Scientist: The target is a putative Fis-like DNA-binding protein from Nevskiaceae, possibly just one domain of it. Its site is largely helical, with adjoining loops. The binder is an antibody Fv with heavy (HC) and light (LC) chains, each numbered sequentially.

Target: MDDYFSSLNGHAPAELYEMILGQIEPPLLRATLRYCDHNQSRAAEMLGLNRATLRKKLRQHRITAKPEH

Starting design: VH: QVQLVQSGGGVVQPRRSLRLSCAASGFTFSSYLMHWVRQAPGKGLEWVAVINDYGDQTYYADSVKGRFTVSRDNSKNTLYLQMNSLRAEDTSVYYCAREIVLVLSSGYSYYFMDTWGQGTLVTVSS VL: QPVLTQPPSASGSPGQRVTISCSGSSSNGGIYNFNWYQQLPGTAPKLLIYSNSNRASGVPDRFSGSKSGTSASLAISGLQSEDEAVYYCAAIDTNIQTPSVFGGGTKLTVL

The predicted pose of the binder on its target:
Amino acid sequence: MDDYFSSLNGHAPAELYEMILGQIEPPLLRATLRYCDHNQSRAAEMLGLNRATLRKKLRQHRITAKPEH
Amino acid sequence: QVQLVQSGGGVVQPRRSLRLSCAASGFTFSSYLMHWVRQAPGKGLEWVAVINDYGDQTYYADSVKGRFTVSRDNSKNTLYLQMNSLRAEDTSVYYCAREIVLVLSSGYSYYFMDTWGQGTLVTVSS
Amino acid sequence: QPVLTQPPSASGSPGQRVTISCSGSSSNGGIYNFNWYQQLPGTAPKLLIYSNSNRASGVPDRFSGSKSGTSASLAISGLQSEDEAVYYCAAIDTNIQTPSVFGGGTKLTVL
Repeated sequence: MDDYFSSLNGHAPAELYEMILGQIEPPLLRATLRYCDHNQSRAAEMLGLNRATLRKKLRQHRITAKPEH
Repeated sequence: QVQLVQSGGGVVQPRRSLRLSCAASGFTFSSYLMHWVRQAPGKGLEWVAVINDYGDQTYYADSVKGRFTVSRDNSKNTLYLQMNSLRAEDTSVYYCAREIVLVLSSGYSYYFMDTWGQGTLVTVSS
Repeated sequence: QPVLTQPPSASGSPGQRVTISCSGSSSNGGIYNFNWYQQLPGTAPKLLIYSNSNRASGVPDRFSGSKSGTSASLAISGLQSEDEAVYYCAAIDTNIQTPSVFGGGTKLTVL
């Protein structure tokens, strides 16, 4: 992040925050699911999200989640 | 220096198959969703297919569903389009394109295609 | 499922301002984010404008985009001969499972 901001030379691309979230969220969600053995309730709790919000993010990023037991 | 270099086009007879390739360089290919878009001669752009970063979810236009298969090999930085049961109306220049996603504070996401390959002509004729 | 309608052609003289419209049908409540792509003769499409009004890298500031409701507009000021191209609008769907829809394209002629 610091290297990226140094390259901007006083300029910022439009919608930088939204663009960075688009790149950060998929690996975060995948890693958290993996850590939680694909338990979405546990992953949502770990992320500080309700389960409905987690499911929405998985759908929007086209991330496949394994079934819960 | 993001690049998408396409290959695999040509002239084929109806009901035959062809596979297109799109080789990526200059970015982490495995982190991006990829699209195929086609353009019939003298016509506009038509979206064909999308594949997610892992390659485990795909989505198709109704005009090609069941006949075309998009796939990727992330170890080779290459996107593919397998086109089966080709028809005359499939004659087009086929483009691959990289998707960029924006995540809004509202919770909605939207996207655009920031980098396109040079295009590959597929001609289906007898 | 939305349909994007563009005029099939537009024209202007060098130095003038031209505006290309893109009208969307309201199929899901009418909130669209629009992209614009430029296709020079014999080349692949190139991203010009994303998210209604943001210029892609390397795009001169004489290109501008705007949105009003379900419609978008691309304006080109200081028209130059190299601006002769086909311009496509695209709408971003609100569900990542449904892809962008393209307009039919507008062929811009520089007189």

Colleague: Every complex here is a computed model, and every binding outcome a prediction rather than a measurement. Initially, CDR-H3 lies along target residues Glu18 to Glu25 and reaches Gln60, CDR-H2 meets Arg30, Arg62 and Thr64, and CDR-L2 meets Glu15.

Scientist: Suppose the first trial introduces HC p.Leu33Val, p.Asp53Asn and p.Gly107Thr. Would this become a poorer binder?

Colleague: Yes, a poorer one is predicted. HC Leu33 starts against target Arg62, Asp53 forms a salt bridge with target Arg30, and the Gly107 backbone hydrogen-bonds to target Gln60. The variant cannot be placed reliably. Removing the charge or stiffening the glycine could hurt, but neither is tested alone.

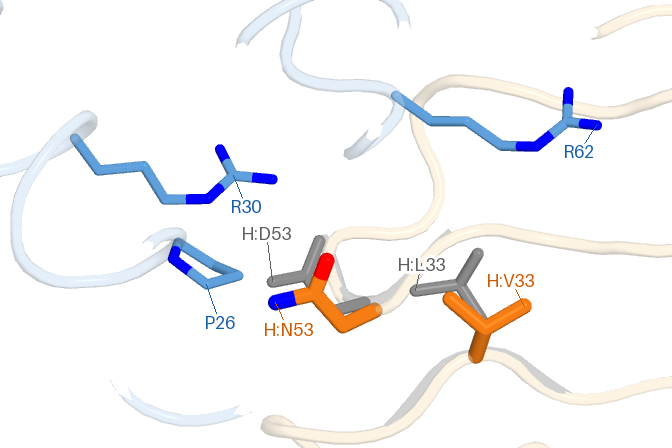
HC p.Asp53Asn and p.Leu33Val are laid onto the earlier pose near target Pro26, Arg30 and Arg62, with old side chains gray, new ones orange and target residues blue. These views use one predicted model apiece and draw its polar contacts as dashes; only those that persist from model to model count as bonds in the text.

Scientist: Assess whether HC p.Tyr32Lys and p.Gln57Arg with LC p.Ile96Lys damage binding.

Colleague: They do; predicted binding suffers. Beforehand, HC Tyr32 grazes target Gln23, HC Gln57 hydrogen-bonds to Thr64, and LC Ile96 contacts Gln60 and Arg62. Afterward, no dependable arrangement emerges. Added positive charge near target Arg62 may be repelled, though the substitutions cannot be separated.

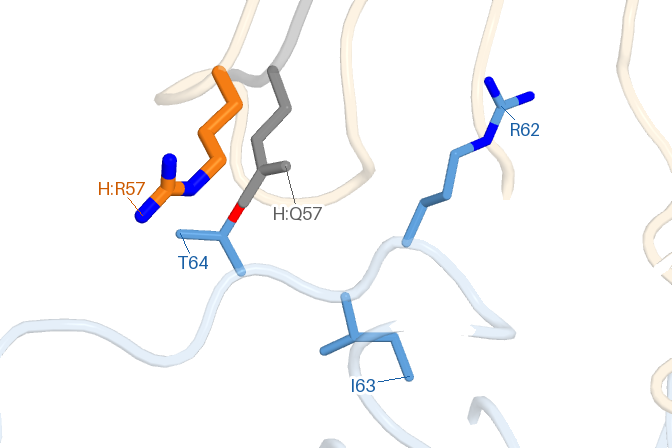
HC p.Gln57Arg is shown with target Arg62, Ile63 and Thr64.

Scientist: For HC p.Asp56Glu, which way does binding move?

Colleague: Downward: modelled binding deteriorates. This CDR-H2 aspartate hydrogen-bonds to target Thr64, whereas the glutamate variant has no convincing fit. The charge is unchanged, so the extra length may be the difficulty.

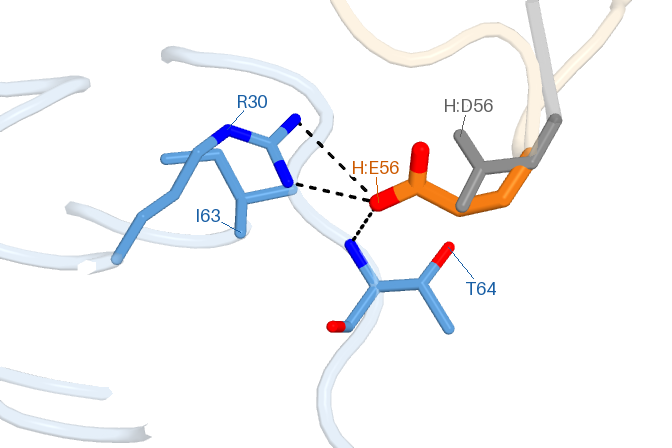
HC p.Asp56Glu is shown with target Arg30, Ile63 and Thr64.

Scientist: Suppose HC p.Asp56Tyr, p.Ser106Ile and p.Tyr108Val were present. Would binding be poorer?

Colleague: Yes, it is expected to be. HC Asp56 is again replaced, while in CDR-H3 Ser106 originally skims target Lys56, and Tyr108 skims Lys56 and Gln60. The variant's placement is uncertain. Both larger residues at HC 56 fit a preference for something short, but here the CDR-H3 changes could also be responsible.

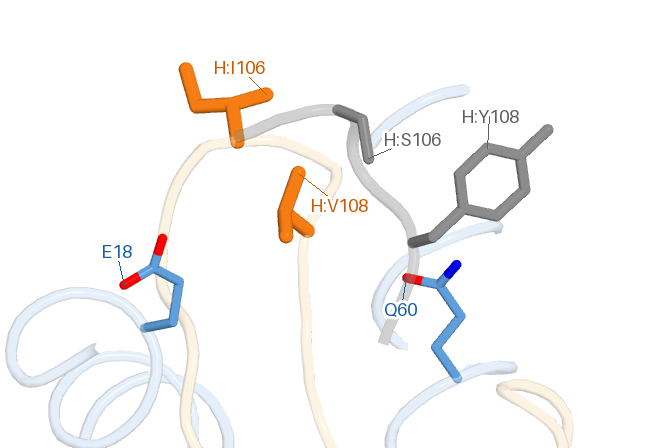
HC p.Ser106Ile and p.Tyr108Val are laid onto the earlier pose near target Glu18 and Gln60.

Scientist: Does LC p.Ile96Asp damage binding?

Colleague: It doesn't; predicted binding is stable. This CDR-L3 isoleucine rests on target Gln60 and hydrogen-bonds through its backbone to Arg62. Aspartate keeps no lasting contact, which suggests those interactions are dispensable. The starting sequence remains the working design.

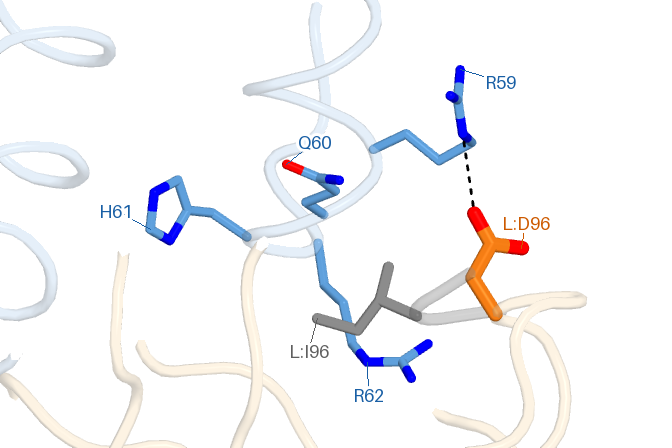
LC p.Ile96Asp is shown with target Arg59, Gln60, His61 and Arg62.

Scientist: For HC p.Gln57Val with LC p.Asn54Arg and p.Thr98Pro, indicate the direction of any change.

Colleague: Upward: predicted binding improves, and all three enter the working design. HC 57 trades its hydrogen bond to target Thr64 for packing against Arg62 and Thr64, whose nonpolar portions can suit valine. LC Asn54 contacts target Ala14 and hydrogen-bonds to Glu15; arginine lies against Glu15, plausibly helped by the opposite charge. LC 98 gives up a faint touch on target Arg62.

Elsewhere, HC Asp56 loses its bond to target Thr64, so that bond appears inessential, and LC Tyr50 leaves target Ala14 and Met19. No single substitution can be credited.

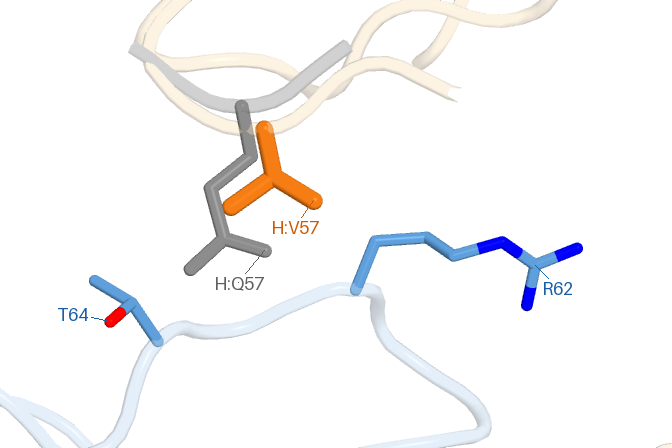
HC p.Gln57Val is shown near target Arg62 and Thr64, with the old binder laid onto the new pose.

Scientist: Suppose the next trial adds HC p.Ser105Gly. Would that make a poorer binder?

Colleague: No, the prediction is about as good as before. This CDR-H3 serine only brushes target Glu18, and glycine has no persistent contact, so little seems to be at stake. The working design keeps serine.

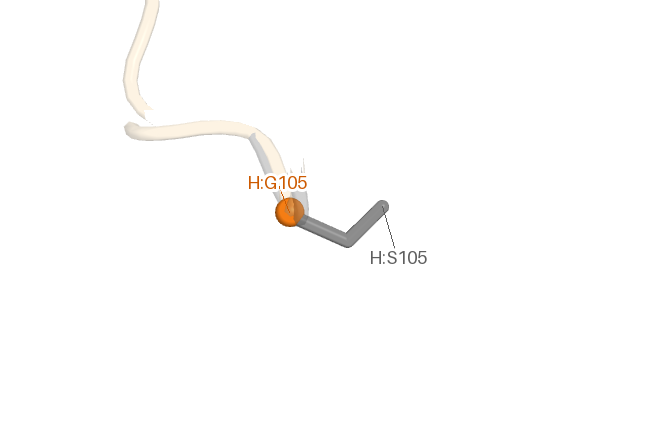
HC p.Ser105Gly is shown with no target residue close enough to draw.

Scientist: Assess whether HC p.Val101Trp damages binding.

Colleague: It does; computed binding suffers. This CDR-H3 valine sits against target Gly22. Tryptophan keeps that contact, reaches Gln60 and His61, and hydrogen-bonds to His61. However, HC Ser109 loses its packing and hydrogen bond with target Gln60, and HC Val57 leaves Thr64. The bulky ring probably displaces its neighbours, costing more than it adds. Valine stays.

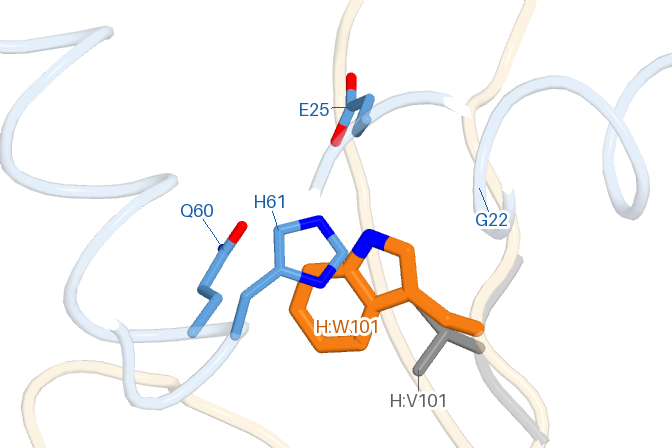
HC p.Val101Trp is shown with target Gly22, Glu25, Gln60 and His61.

Scientist: Which way does LC p.Ile96Glu shift binding?

Colleague: Neither way appreciably, by prediction. In the current working design LC Ile96 no longer holds onto the target, and glutamate only grazes target Arg59. As with aspartate, an acid here brings no evident benefit despite the basic residues nearby, so it is not kept.

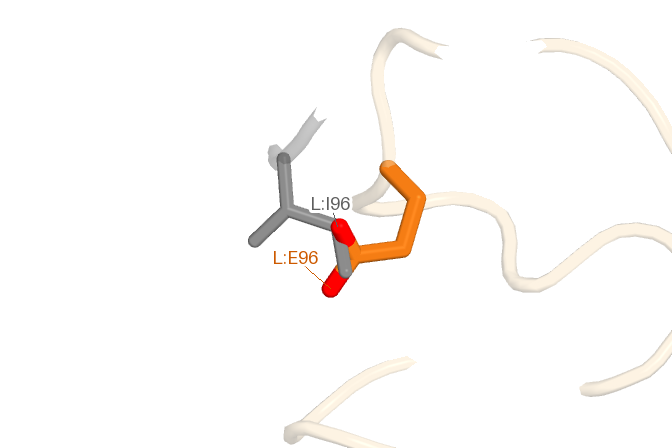
LC p.Ile96Glu is shown with no target residue within drawing range.

Scientist: Suppose HC p.Gly26Tyr, p.Ser31Gln and p.Val57Glu were present. Would the binder be poorer?

Colleague: Yes, poorer in the model. In CDR-H1, Gly26 lightly touches target Ser6 and Ser7, and Ser31 skims Gln23, while HC Val57 packs against Arg62 and Thr64. The variant finds no trustworthy position and is dropped. Either charge at HC 57 has now accompanied a predicted loss, though always alongside other substitutions.

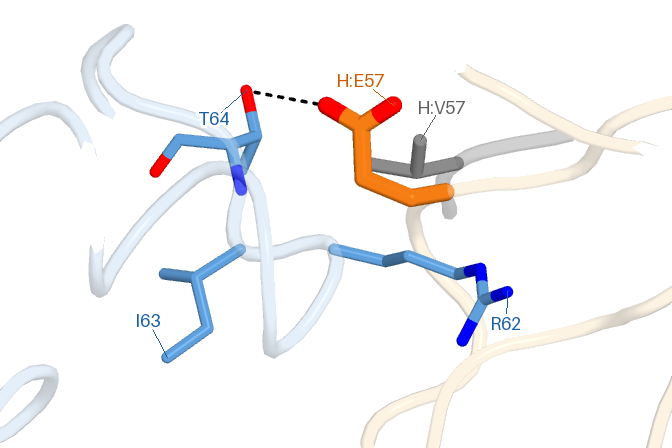
HC p.Val57Glu is shown with target Arg62, Ile63 and Thr64.

Scientist: Is HC p.Met113Leu damaging to binding?

Colleague: It isn't; expected binding holds steady. Neither hydrophobic residue at this CDR-H3 position engages the target consistently. LC Ser57 loses its packing on target His11 without evident cost. Methionine stays.

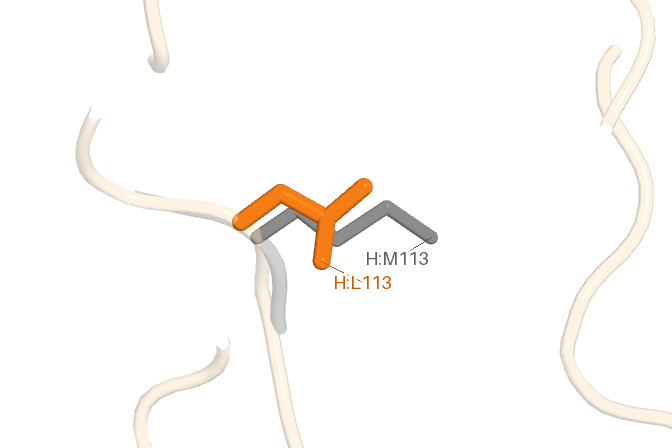
HC p.Met113Leu is shown with no target residue near enough to include.

Scientist: For HC p.Leu104Met, indicate the direction of any change.

Colleague: No directional change is predicted. This CDR-H3 leucine now just grazes target Glu18, and the more flexible methionine lies more fully against it, while LC Ser57 loses target His11. Either hydrophobic side chain seems adequate, and the working design retains leucine.

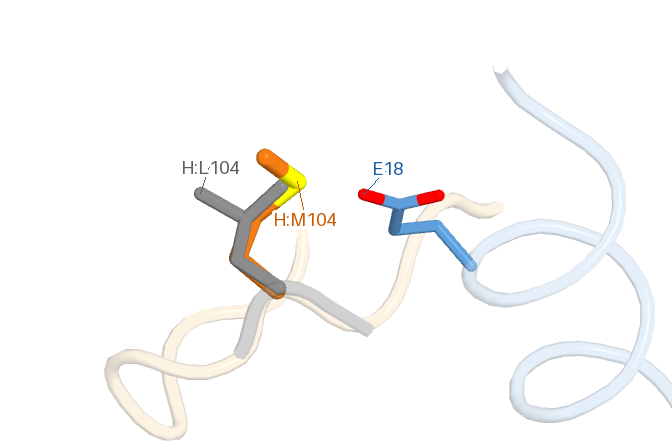
HC p.Leu104Met is shown with target Glu18.

Scientist: Suppose LC p.Ala56Pro were present. Would binding be poorer?

Colleague: No, it is modelled as much the same. This CDR-L2 alanine has no regular target partner. Proline faintly touches target His11, while neighbouring LC Ser57 loses its packing there. The rigid ring seems tolerated at this edge of the site, but is not adopted.

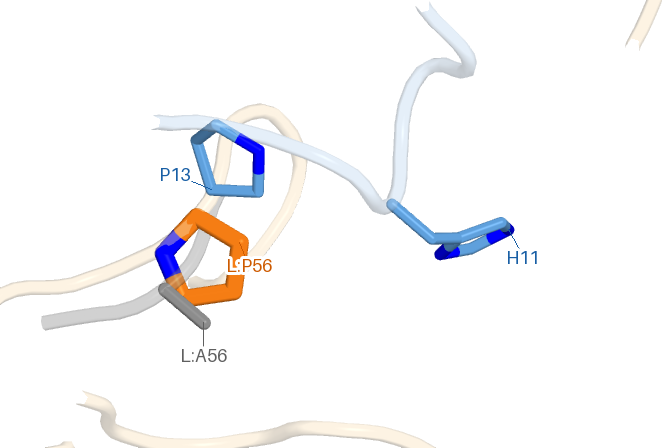
LC p.Ala56Pro is shown with target His11 and Pro13.

Scientist: Assess whether HC p.Leu33Ala damages binding.

Colleague: It doesn't; predicted binding improves, and alanine joins the working design. This CDR-H1 leucine presses against target Arg62, which alanine scarcely reaches. HC Tyr111 gains packing on target Gln60 and a hydrogen bond to its backbone, although HC Val57 leaves Thr64. Removing bulk may let CDR-H3 settle more favorably. The earlier valine here came with other substitutions, so it says little about size.

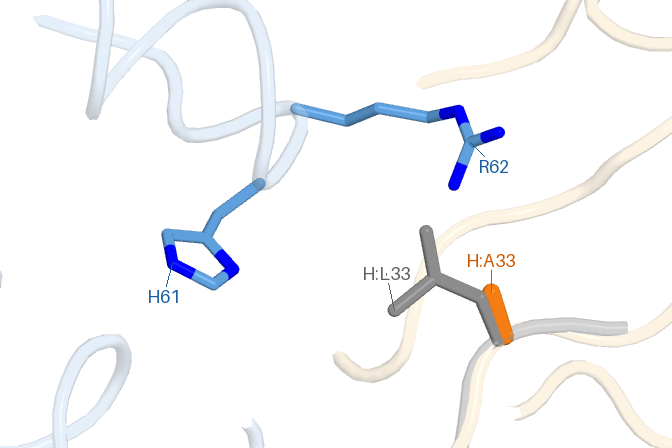
HC p.Leu33Ala is shown with target His61 and Arg62.

Scientist: In which direction does HC p.Tyr110Arg move binding?

Colleague: Upward: computed binding improves, and arginine is kept. This CDR-H3 tyrosine hydrogen-bonds to target Glu15 in the starting design, but by now has no stable contact, and neither does arginine. Elsewhere, HC Tyr32 gains a hydrogen bond to target Gln23, the HC Gly107 backbone bonds to Gln60, and LC Thr94 packs against Gln60, while HC Tyr59 leaves Arg62. The effect seems indirect; the contacts don't reveal its cause.

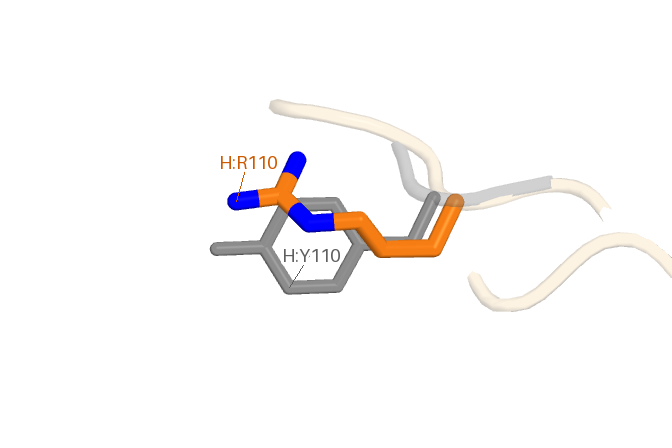
HC p.Tyr110Arg is shown with no target residue close enough to appear.

Scientist: Which design is best overall?

Colleague: The one carrying HC p.Leu33Ala, p.Gln57Val and p.Tyr110Arg with LC p.Asn54Arg and p.Thr98Pro. It is predicted to bind far better than the start, with moderate confidence in its interface.

Final design: VH: QVQLVQSGGGVVQPRRSLRLSCAASGFTFSSYAMHWVRQAPGKGLEWVAVINDYGDVTYYADSVKGRFTVSRDNSKNTLYLQMNSLRAEDTSVYYCAREIVLVLSSGYSRYFMDTWGQGTLVTVSS VL: QPVLTQPPSASGSPGQRVTISCSGSSSNGGIYNFNWYQQLPGTAPKLLIYSNSRRASGVPDRFSGSKSGTSASLAISGLQSEDEAVYYCAAIDTNIQPPSVFGGGTKLTVL

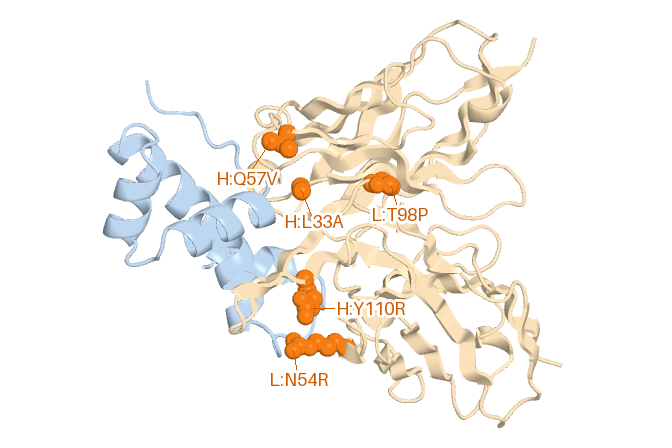
The whole final complex has the target pale blue, the binder pale orange and side chains that differ from the start as orange spheres.

Scientist: What does this target want from a binder?

Colleague: The predictions favor a hydrophobic CDR-H3 stretch, HC Leu102 to Leu104, lying across target Glu15, Glu18, Met19, Leu21 and Glu25, with a backbone hydrogen bond from Val103 to Glu18. HC Gly107, Ser109 and Tyr111 hydrogen-bond to target Gln60, and HC Tyr32 to target Ser7 and Gln23.

Around these, the final model pairs opposite charges: HC Asp53 with target Arg30, HC Glu99 with Arg62, and LC Arg54 with Glu15 and Glu18. Near target Arg62, the predictions favor compact nonpolar residues, alanine at HC 33 and valine at HC 57, though only the alanine is tested alone. Arginine at HC 110 is favored without direct contact.

They disfavor tryptophan at HC 101, a longer side chain at HC 56 and, less certainly, charge at HC 57. The substitutions tried singly at HC 104, 105 and 113 and LC 56 and 96 make little predicted difference.